# Editing a nanobody against PaaI

Our target is the bacterial hydroxyphenylacetyl-CoA thioesterase PaaI.

Target sequence: MQQQAEKVVKTMLEKDAYSRWLGIELVKIAPGTAVVRMKVRGEMLNGFGVCHGGITYALADSAFAFAANTQGRISMSIQNSISYTRQVQLDDLLTASAVESSPGDKIAVYDVIVTNQRNEEVALFRGTVYRTSKELIAHA

Starting nanobody: QVQLQESGGGLVQPGGSLRLSCAASGDISRALGMGWYRQSPGKQRELVATILNGDITNHVYSVKGRFTISRENAKNAWYLQMNSLKPEDTGVYYCHARINIDRSSWGQGTQVTVSS

Modelled complex:
């Protein structure tokens, strides 16, 4: 289970130009769990000079997607919500930690907390996936 | 509703040690994060240390090297080991848990007093 989770998420990240553009680094992967990190860059700021909410969402969404797919079946996002609880600034180091909160064969729910370099909460995210029958990694 | 209870506070001389414990009434194995905060007289409550899922820890600069946060899932508890205590560490210490995105919980606080 652990080796499958790591292999699946490594494969997903290698093919994920969007997460690579964000600068996402894997911190920890386990069954139903993903912790990822990124640094806020200048091109991620809005017109007031603070981090665009879409960037924080993208990090949380990536953690969610990695966590949801650790079990091996291709799982598609069907509903997400995010609450922004603290402003994010240039050069902040953001960590997103995703945990499975409601396991299920077809429908599963994940909670994600996003924190800054001082471990202050900056966003709370919930995502729901639909699990397909298709495997992400073909067995040899 | 998860309830948290701190223990291990007290009066100690400068240079001494204390170990704070936070016991949870419910399962916190899936909690998003746990931490310790403190409030000195006349000041706002401040973060001291956190431990996120995956045992990712952070300590504020003023306590690095002296305080260590840890967790013990089997006992549904987490701890703050406080060494080399200073008078400025005096305050009420609160444990906190982010149970899930909808809920967090605070303990009622335990007094730590460092004086000669």
């Amino acid at each position: 289970m652990q080796q499958q989770a790591e292999k699946v998420v490594k494969t997903m990240l290698e093919k994920d130009a969007y997460s690579r553009w964000l600068g996402i680094e894997l911190v920890k992967i386990a069954p139903g769990t993903a912790v990822v990190r990124m640094k806020v860059r200048g091109e991620m700021l809005n017109g007031f000079g603070v981090c665009h909410g879409g960037i924080t969402y993208a990090l949380a969404d990536s953690a969610f997607a990695f966590a949801a797919n650790t079990q091996g079946r291709i799982s598609m996002s069907i509903q997400n919500s995010i609450s922004y609880t603290r402003q994010v600034q240039l050069d902040d180091l953001l960590t997103a930690s995703a945990v499975e909160s409601s396991p299920g064969d077809k429908i599963a729910v994940y909670d994600v907390i996003v924190t800054n370099q001082r471990n202050e909460e900056v966003a709370l995210f919930r995502g729901t996936v639909y699990r397909t029958s298709k495997e992400l990694i073909a067995h040899a | 509703q998860v309830q948290l209870q701190e223990s291990g506070g007290g009066l100690v001389q400068p240079g001494g040690s204390l170990r704070l414990s936070c016991a949870a009434s419910g399962d916190i194995s899936r909690a998003l994060g746990m931490g310790w905060y403190r409030q000195s007289p006349g000041k706002q409550r401040e973060l001291v240390a956190t431990i996120l899922n995956g045992d990712i820890t952070n300590h504020v600069y003023s306590v690095k090297g002296r305080f260590t946060i840890s967790r013990e899932n089997a006992k549904n508890a987490w701890y703050l080991q406080m060494n080399s205590l200073k008078p400025e560490d005096t305050g009420v210490y609160y444990c906190h848990a982010r149970i899930n995105i909808d809920r967090s919980s605070w303990g009622q606080g335990t007094q730590v007093t460092v004086s000669s």

Every structure here is predicted, and every verdict on binding is computed from those structures rather than measured.

## Arginine 98 to tyrosine, aspartate 102 to asparagine

We begin in the binder's CDR3, changing arginine 98 to tyrosine and aspartate 102 to asparagine. Predicted affinity decreases sharply, so the starting design remains our reference. There, Arg98 forms a salt bridge with target Glu121, and Asp102 forms one with target Arg126. Removing both charges plausibly explains the loss, but the mutant cannot be placed reliably, and we cannot separate the edits.

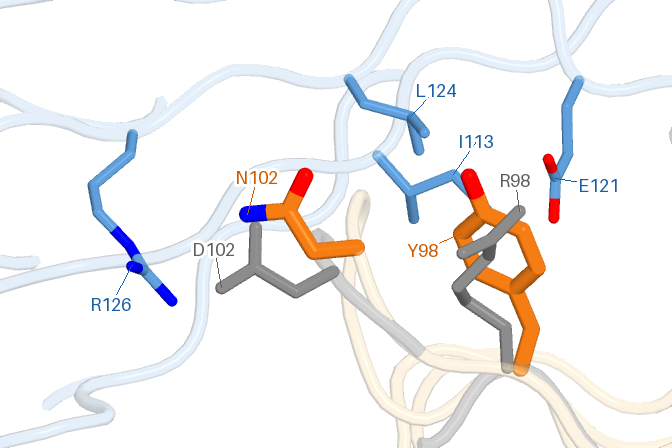
Arginine 98 to tyrosine and aspartate 102 to asparagine, overlaid on the reference pose, with old side chains gray, new ones orange, and target residues including Glu121 and Arg126 blue. The close-ups each come from a single predicted structure, whose polar contacts are dashed; the discussion ignores those that don't recur across predictions.

## Threonine 50 to serine, threonine 57 to valine

In CDR2, threonine 50 to serine with threonine 57 to valine leaves predicted affinity about the same. Serine retains a hydroxyl and the hydrogen bond to target Asn119, while position 57 has no lasting contact either way. We keep the reference.

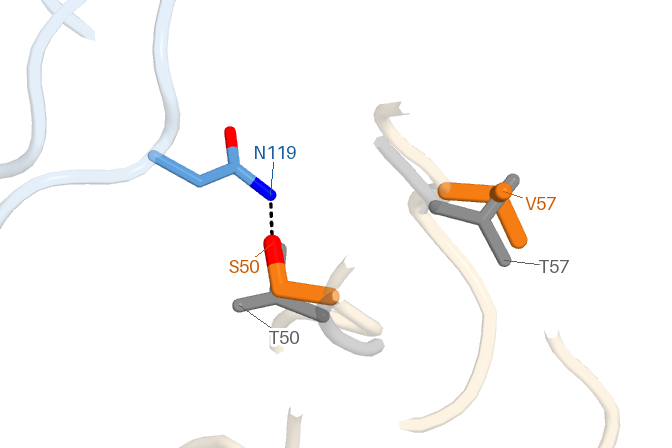
Threonine 50 to serine and threonine 57 to valine, with target Asn119.

## Asparagine 53 to alanine

Asparagine 53 to alanine, also in CDR2, is expected to enhance affinity. The asparagine rests against target Val99, which alanine only grazes. Elsewhere, binder Leu32 gains contact with target Val112, and binder Thr50 lets go of target Asn119. Perhaps the smaller residue lets the loops settle differently. This mutant becomes the reference.

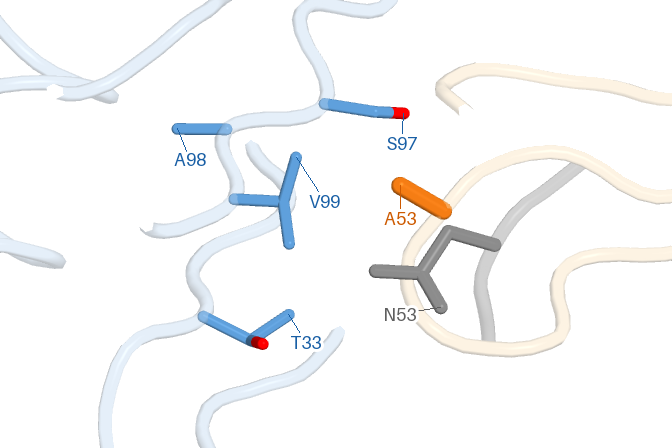
Asparagine 53 to alanine, near target Ser97 and Val99.

## Asparagine 58 to histidine

With asparagine 58 to histidine, predicted affinity hardly moves. Either CDR2 side chain lies against target Asn119. Binder Thr50 regains its hydrogen bond to that residue without evident benefit, and the edit is not kept.

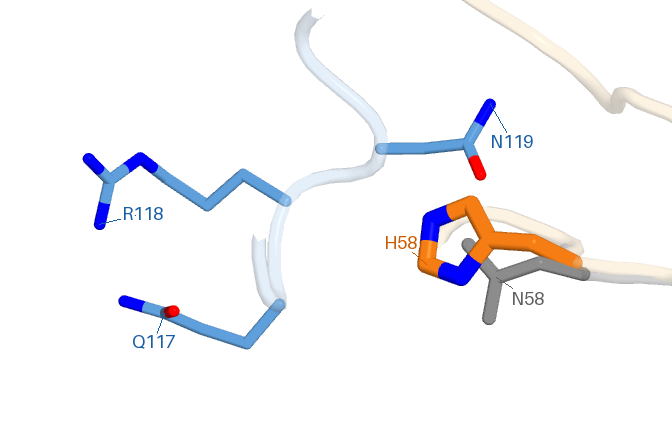
Asparagine 58 to histidine, beside target Gln117, Arg118 and Asn119.

## Leucine 52 to arginine

Next in CDR2 comes leucine 52 to arginine, and predicted affinity increases. The contacts do not tell us why. Leucine sits against target Thr115, whereas arginine only brushes it and nearby Ser97, Ile113 and Asn119. Binder Gly54 also loses a backbone hydrogen bond to target Lys28. We carry Arg52 forward.

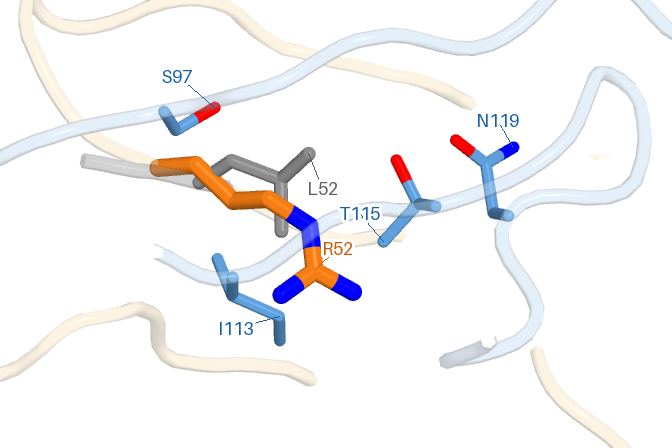
Leucine 52 to arginine, with target Ser97, Ile113, Thr115 and Asn119.

## Arginine 30 to lysine

In CDR1, arginine 30 to lysine makes little difference to predicted affinity. Arginine forms a salt bridge with target Glu100 and a hydrogen bond to its backbone, while lysine keeps only a contact with target Ser101. Those bonds seem to contribute little, and the reference stands.

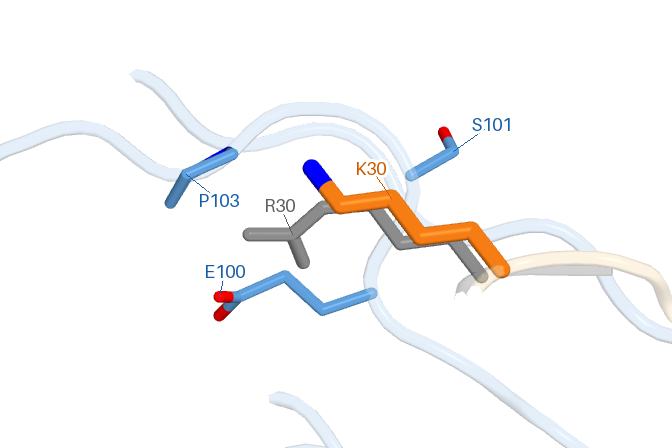
Arginine 30 to lysine, near target Glu100, Ser101 and Pro103.

## Glycine 54 to aspartate, arginine 98 to leucine

This mutant combines glycine 54 to aspartate with arginine 98 to leucine. It is expected to reduce affinity greatly, and we discard it. No dependable pose emerges, so we can only reason from chemistry. Leucine cannot replace the salt bridge to target Glu121, and aspartate adds bulk and charge where glycine skims target Lys28 and Thr33. Either could hurt.

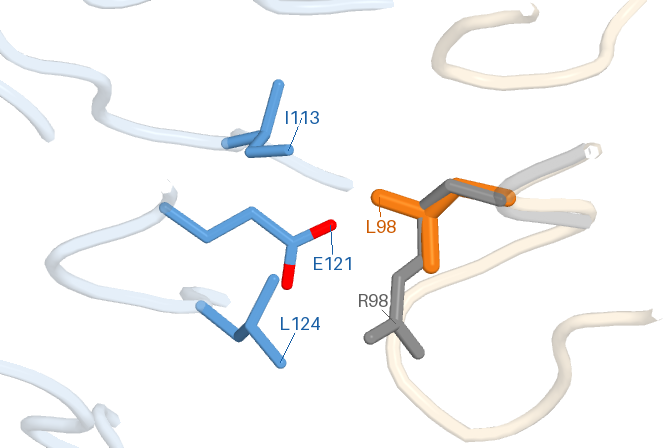
Arginine 98 to leucine, overlaid on the reference pose, with target Ile113, Glu121 and Leu124.

## Glycine 33 to methionine, isoleucine 101 to valine

Now take glycine 33 to methionine in CDR1, together with isoleucine 101 to valine in CDR3. Predicted affinity increases, and both edits join the reference. Where glycine makes no stable contact, methionine reaches Ile113 and Thr115 on a target strand. Valine gives up target Phe125, stays against Asp111, Leu124 and Arg126, and adds a hydrogen bond from its own backbone to Asp111. Binder Arg52 also gains hydrogen bonds to target Ser97 and Thr115. The fit looks closer, though neither edit can take the credit alone.

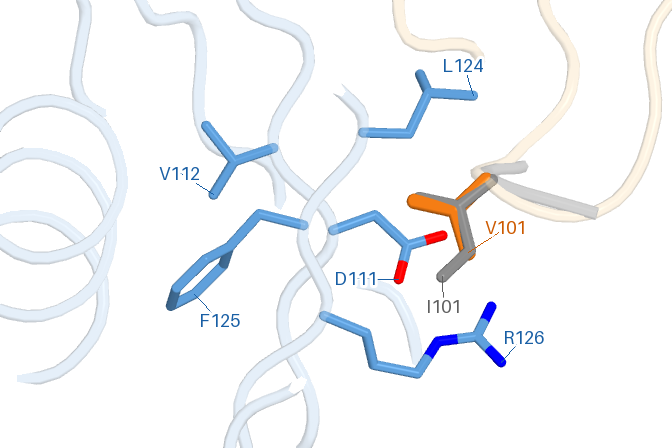
Isoleucine 101 to valine, among target Asp111, Leu124, Phe125 and Arg126.

## Arginine 98 to valine, valine 101 to glutamine

What about arginine 98 to valine with valine 101 to glutamine? Predicted affinity decreases steeply, and neither is kept. Val98 loses the salt bridge to target Glu121 and scarcely reaches Ile113 or Leu124. Gln101 finds hydrogen bonds to target Ser81 and the Leu124 backbone, but loses the bond to Asp111. Binder Asp102 also parts from target Arg126. The new bonds apparently cannot repay these losses.

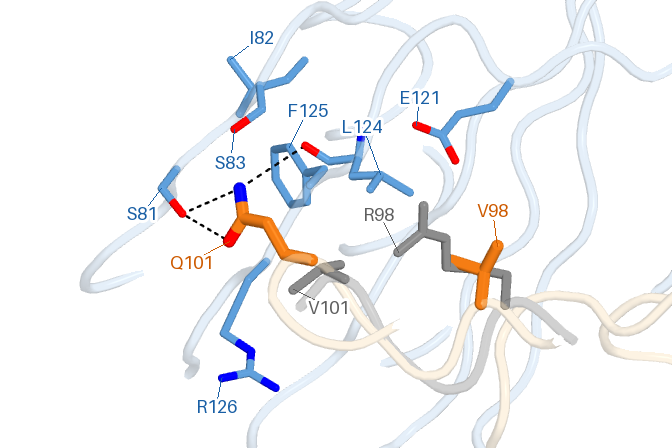
Arginine 98 to valine and valine 101 to glutamine, with target Ser81, Glu121, Leu124 and Arg126.

## Alanine 31 to tryptophan

Alanine 31 to tryptophan, in CDR1, leaves predicted affinity essentially level. Alanine lightly touches target Val99, and tryptophan finds no consistent partner, so its large ring probably goes unused. The reference keeps alanine.

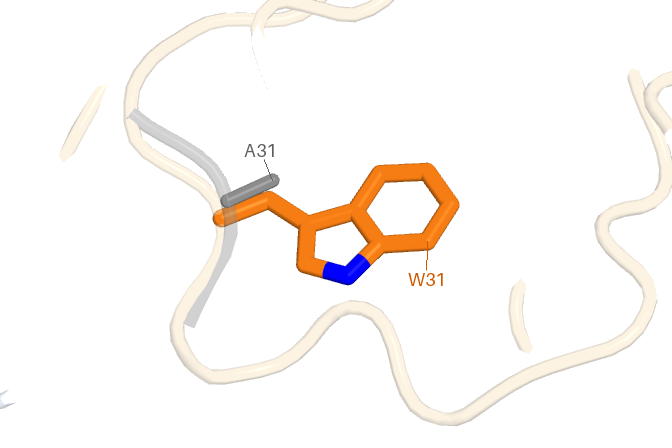
Alanine 31 to tryptophan, with no target residue close enough to draw.

## Leucine 32 to arginine, arginine 98 to histidine

Pairing leucine 32 to arginine with arginine 98 to histidine is expected to reduce affinity severely. In the reference, Leu32 of CDR1 nestles among target Val99, Asp111, Val112 and Ile113. A charge may suit that largely hydrophobic patch poorly, and the shorter, mostly neutral histidine is an unlikely salt-bridge partner for target Glu121. Without a trustworthy pose, both ideas remain inferences. We drop this mutant.

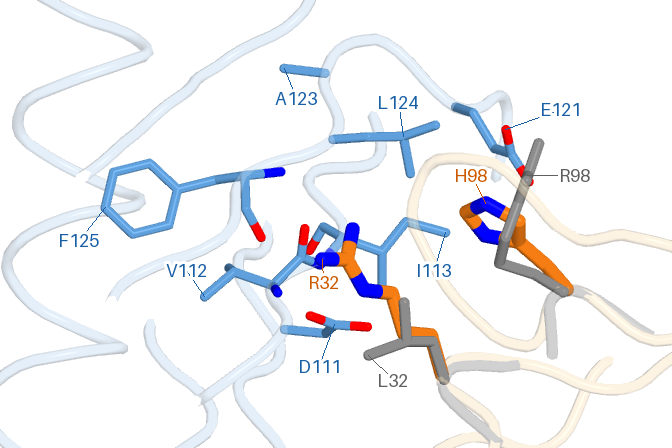
Leucine 32 to arginine and arginine 98 to histidine, overlaid on the reference pose, near target Asp111, Val112, Ile113 and Glu121.

## Arginine 52 to tyrosine

Change arginine 52 to tyrosine, and predicted affinity decreases. Arginine now hydrogen-bonds to target Ser97, Thr115 and Asn119, and tyrosine misses Ser97. Binder Met33 and Ile56 also lose contact with target Thr115 and Val35, respectively, although binder Thr50 recovers its bond to Asn119. The flexible arginine seems to span this polar patch better than a rigid ring, and it stays.

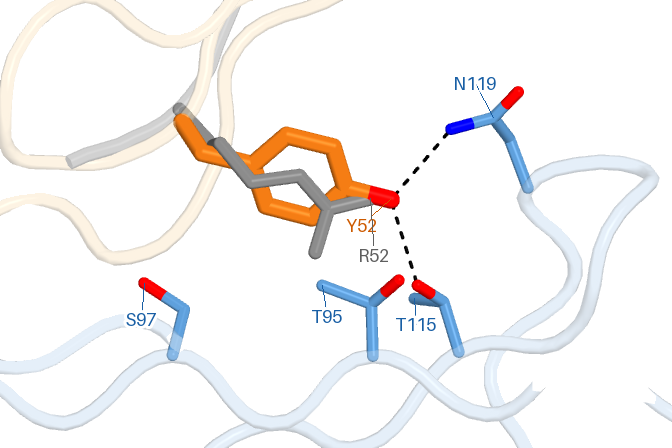
Arginine 52 to tyrosine, with target Thr95, Ser97, Thr115 and Asn119.

## Arginine 30 to threonine

Arginine 30 to threonine has no appreciable effect on predicted affinity. The hydrogen bond to the backbone of target Glu100 and the contact with Pro103 give way to glancing contacts. As with lysine, the position appears tolerant. Our reference is unchanged.

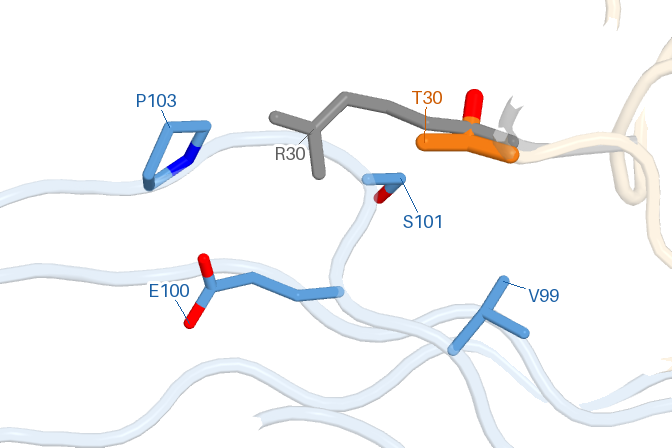
Arginine 30 to threonine, near target Val99, Glu100 and Pro103.

## Glycine 54 to leucine, asparagine 58 to tyrosine

Back in CDR2, glycine 54 to leucine plus asparagine 58 to tyrosine is expected to enhance affinity. Where glycine hardly meets the target, leucine lies against its Lys28, Ile29, Ala30 and Thr33, with a backbone hydrogen bond to Lys28. Tyr58 keeps the contact with target Asn119 and extends to Arg118. Both cover more surface, which may explain their joint gain. This mutant is the new reference.

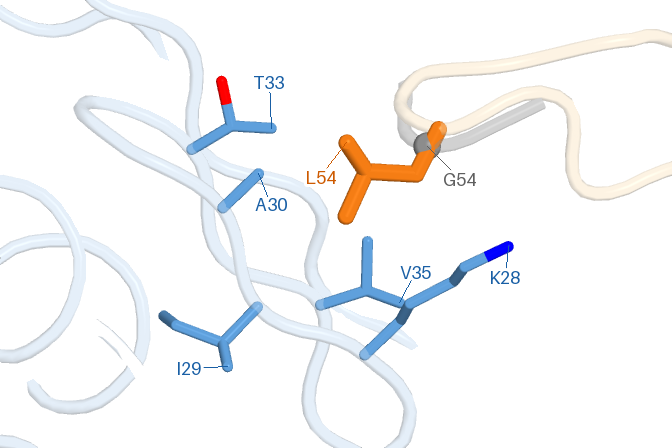
Glycine 54 to leucine, beside target Lys28, Ile29, Ala30 and Thr33.

## Valine 101 to tyrosine

After valine 101 to tyrosine, predicted affinity is much the same. Tyrosine preserves the backbone hydrogen bond to target Asp111, reaches target Ser81 and Phe125, and hydrogen-bonds to Ser83. The extra contacts bring no clear advantage, so we retain valine.

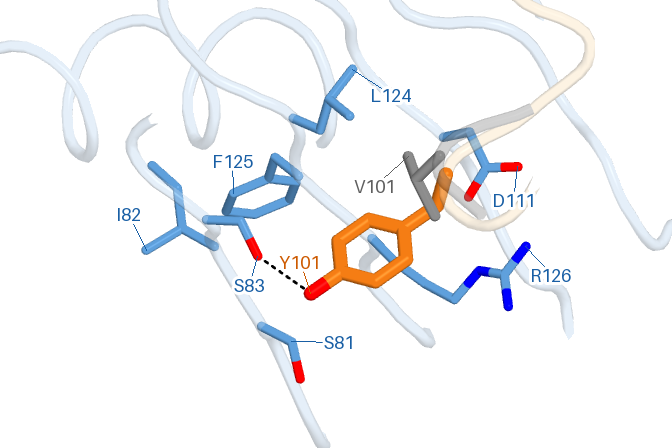
Valine 101 to tyrosine, with target Ser81, Ser83, Asp111 and Phe125.

## The edits carried forward

The best design combines glycine 33 to methionine, leucine 52 to arginine, asparagine 53 to alanine, glycine 54 to leucine, asparagine 58 to tyrosine and isoleucine 101 to valine. Its predicted affinity is far above that of the starting nanobody, and its interface is modelled with confidence.

Final nanobody: QVQLQESGGGLVQPGGSLRLSCAASGDISRALMMGWYRQSPGKQRELVATIRALDITYHVYSVKGRFTISRENAKNAWYLQMNSLKPEDTGVYYCHARINVDRSSWGQGTQVTVSS

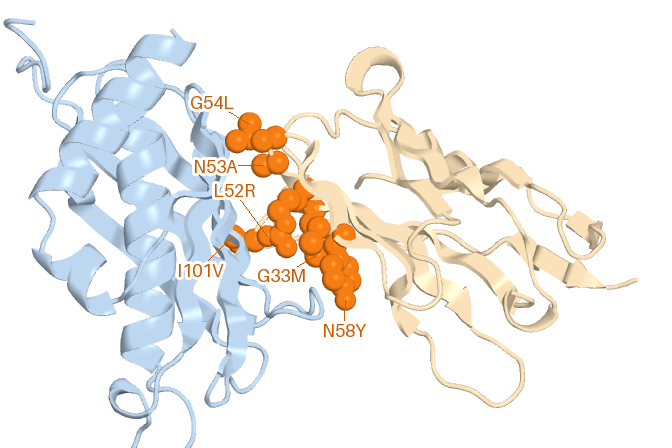
The final complex, with the target pale blue, the binder pale orange and the changed side chains as orange spheres.

So what does PaaI want from a binder? Over the target's strands, the predictions favor hydrophobic side chains at binder positions 32 and 33, both against target Ile113. In CDR2, they favor a long hydrogen-bond donor at 52, a small residue at 53, and the pairing of an aliphatic side chain at 54 with an aromatic one at 58. In CDR3, they favor Arg98 and Asp102 opposite target Glu121 and Arg126, with valine or tyrosine at 101 keeping the backbone bond to target Asp111.

The edits tried at binder positions 30, 31, 50 and 57 offer little. The predictions argue against tyrosine at 52 and, less directly, against a charge at 32. Above all, they caution against replacing Arg98: every mutant lacking it loses much of its predicted affinity, although each also carries a second edit.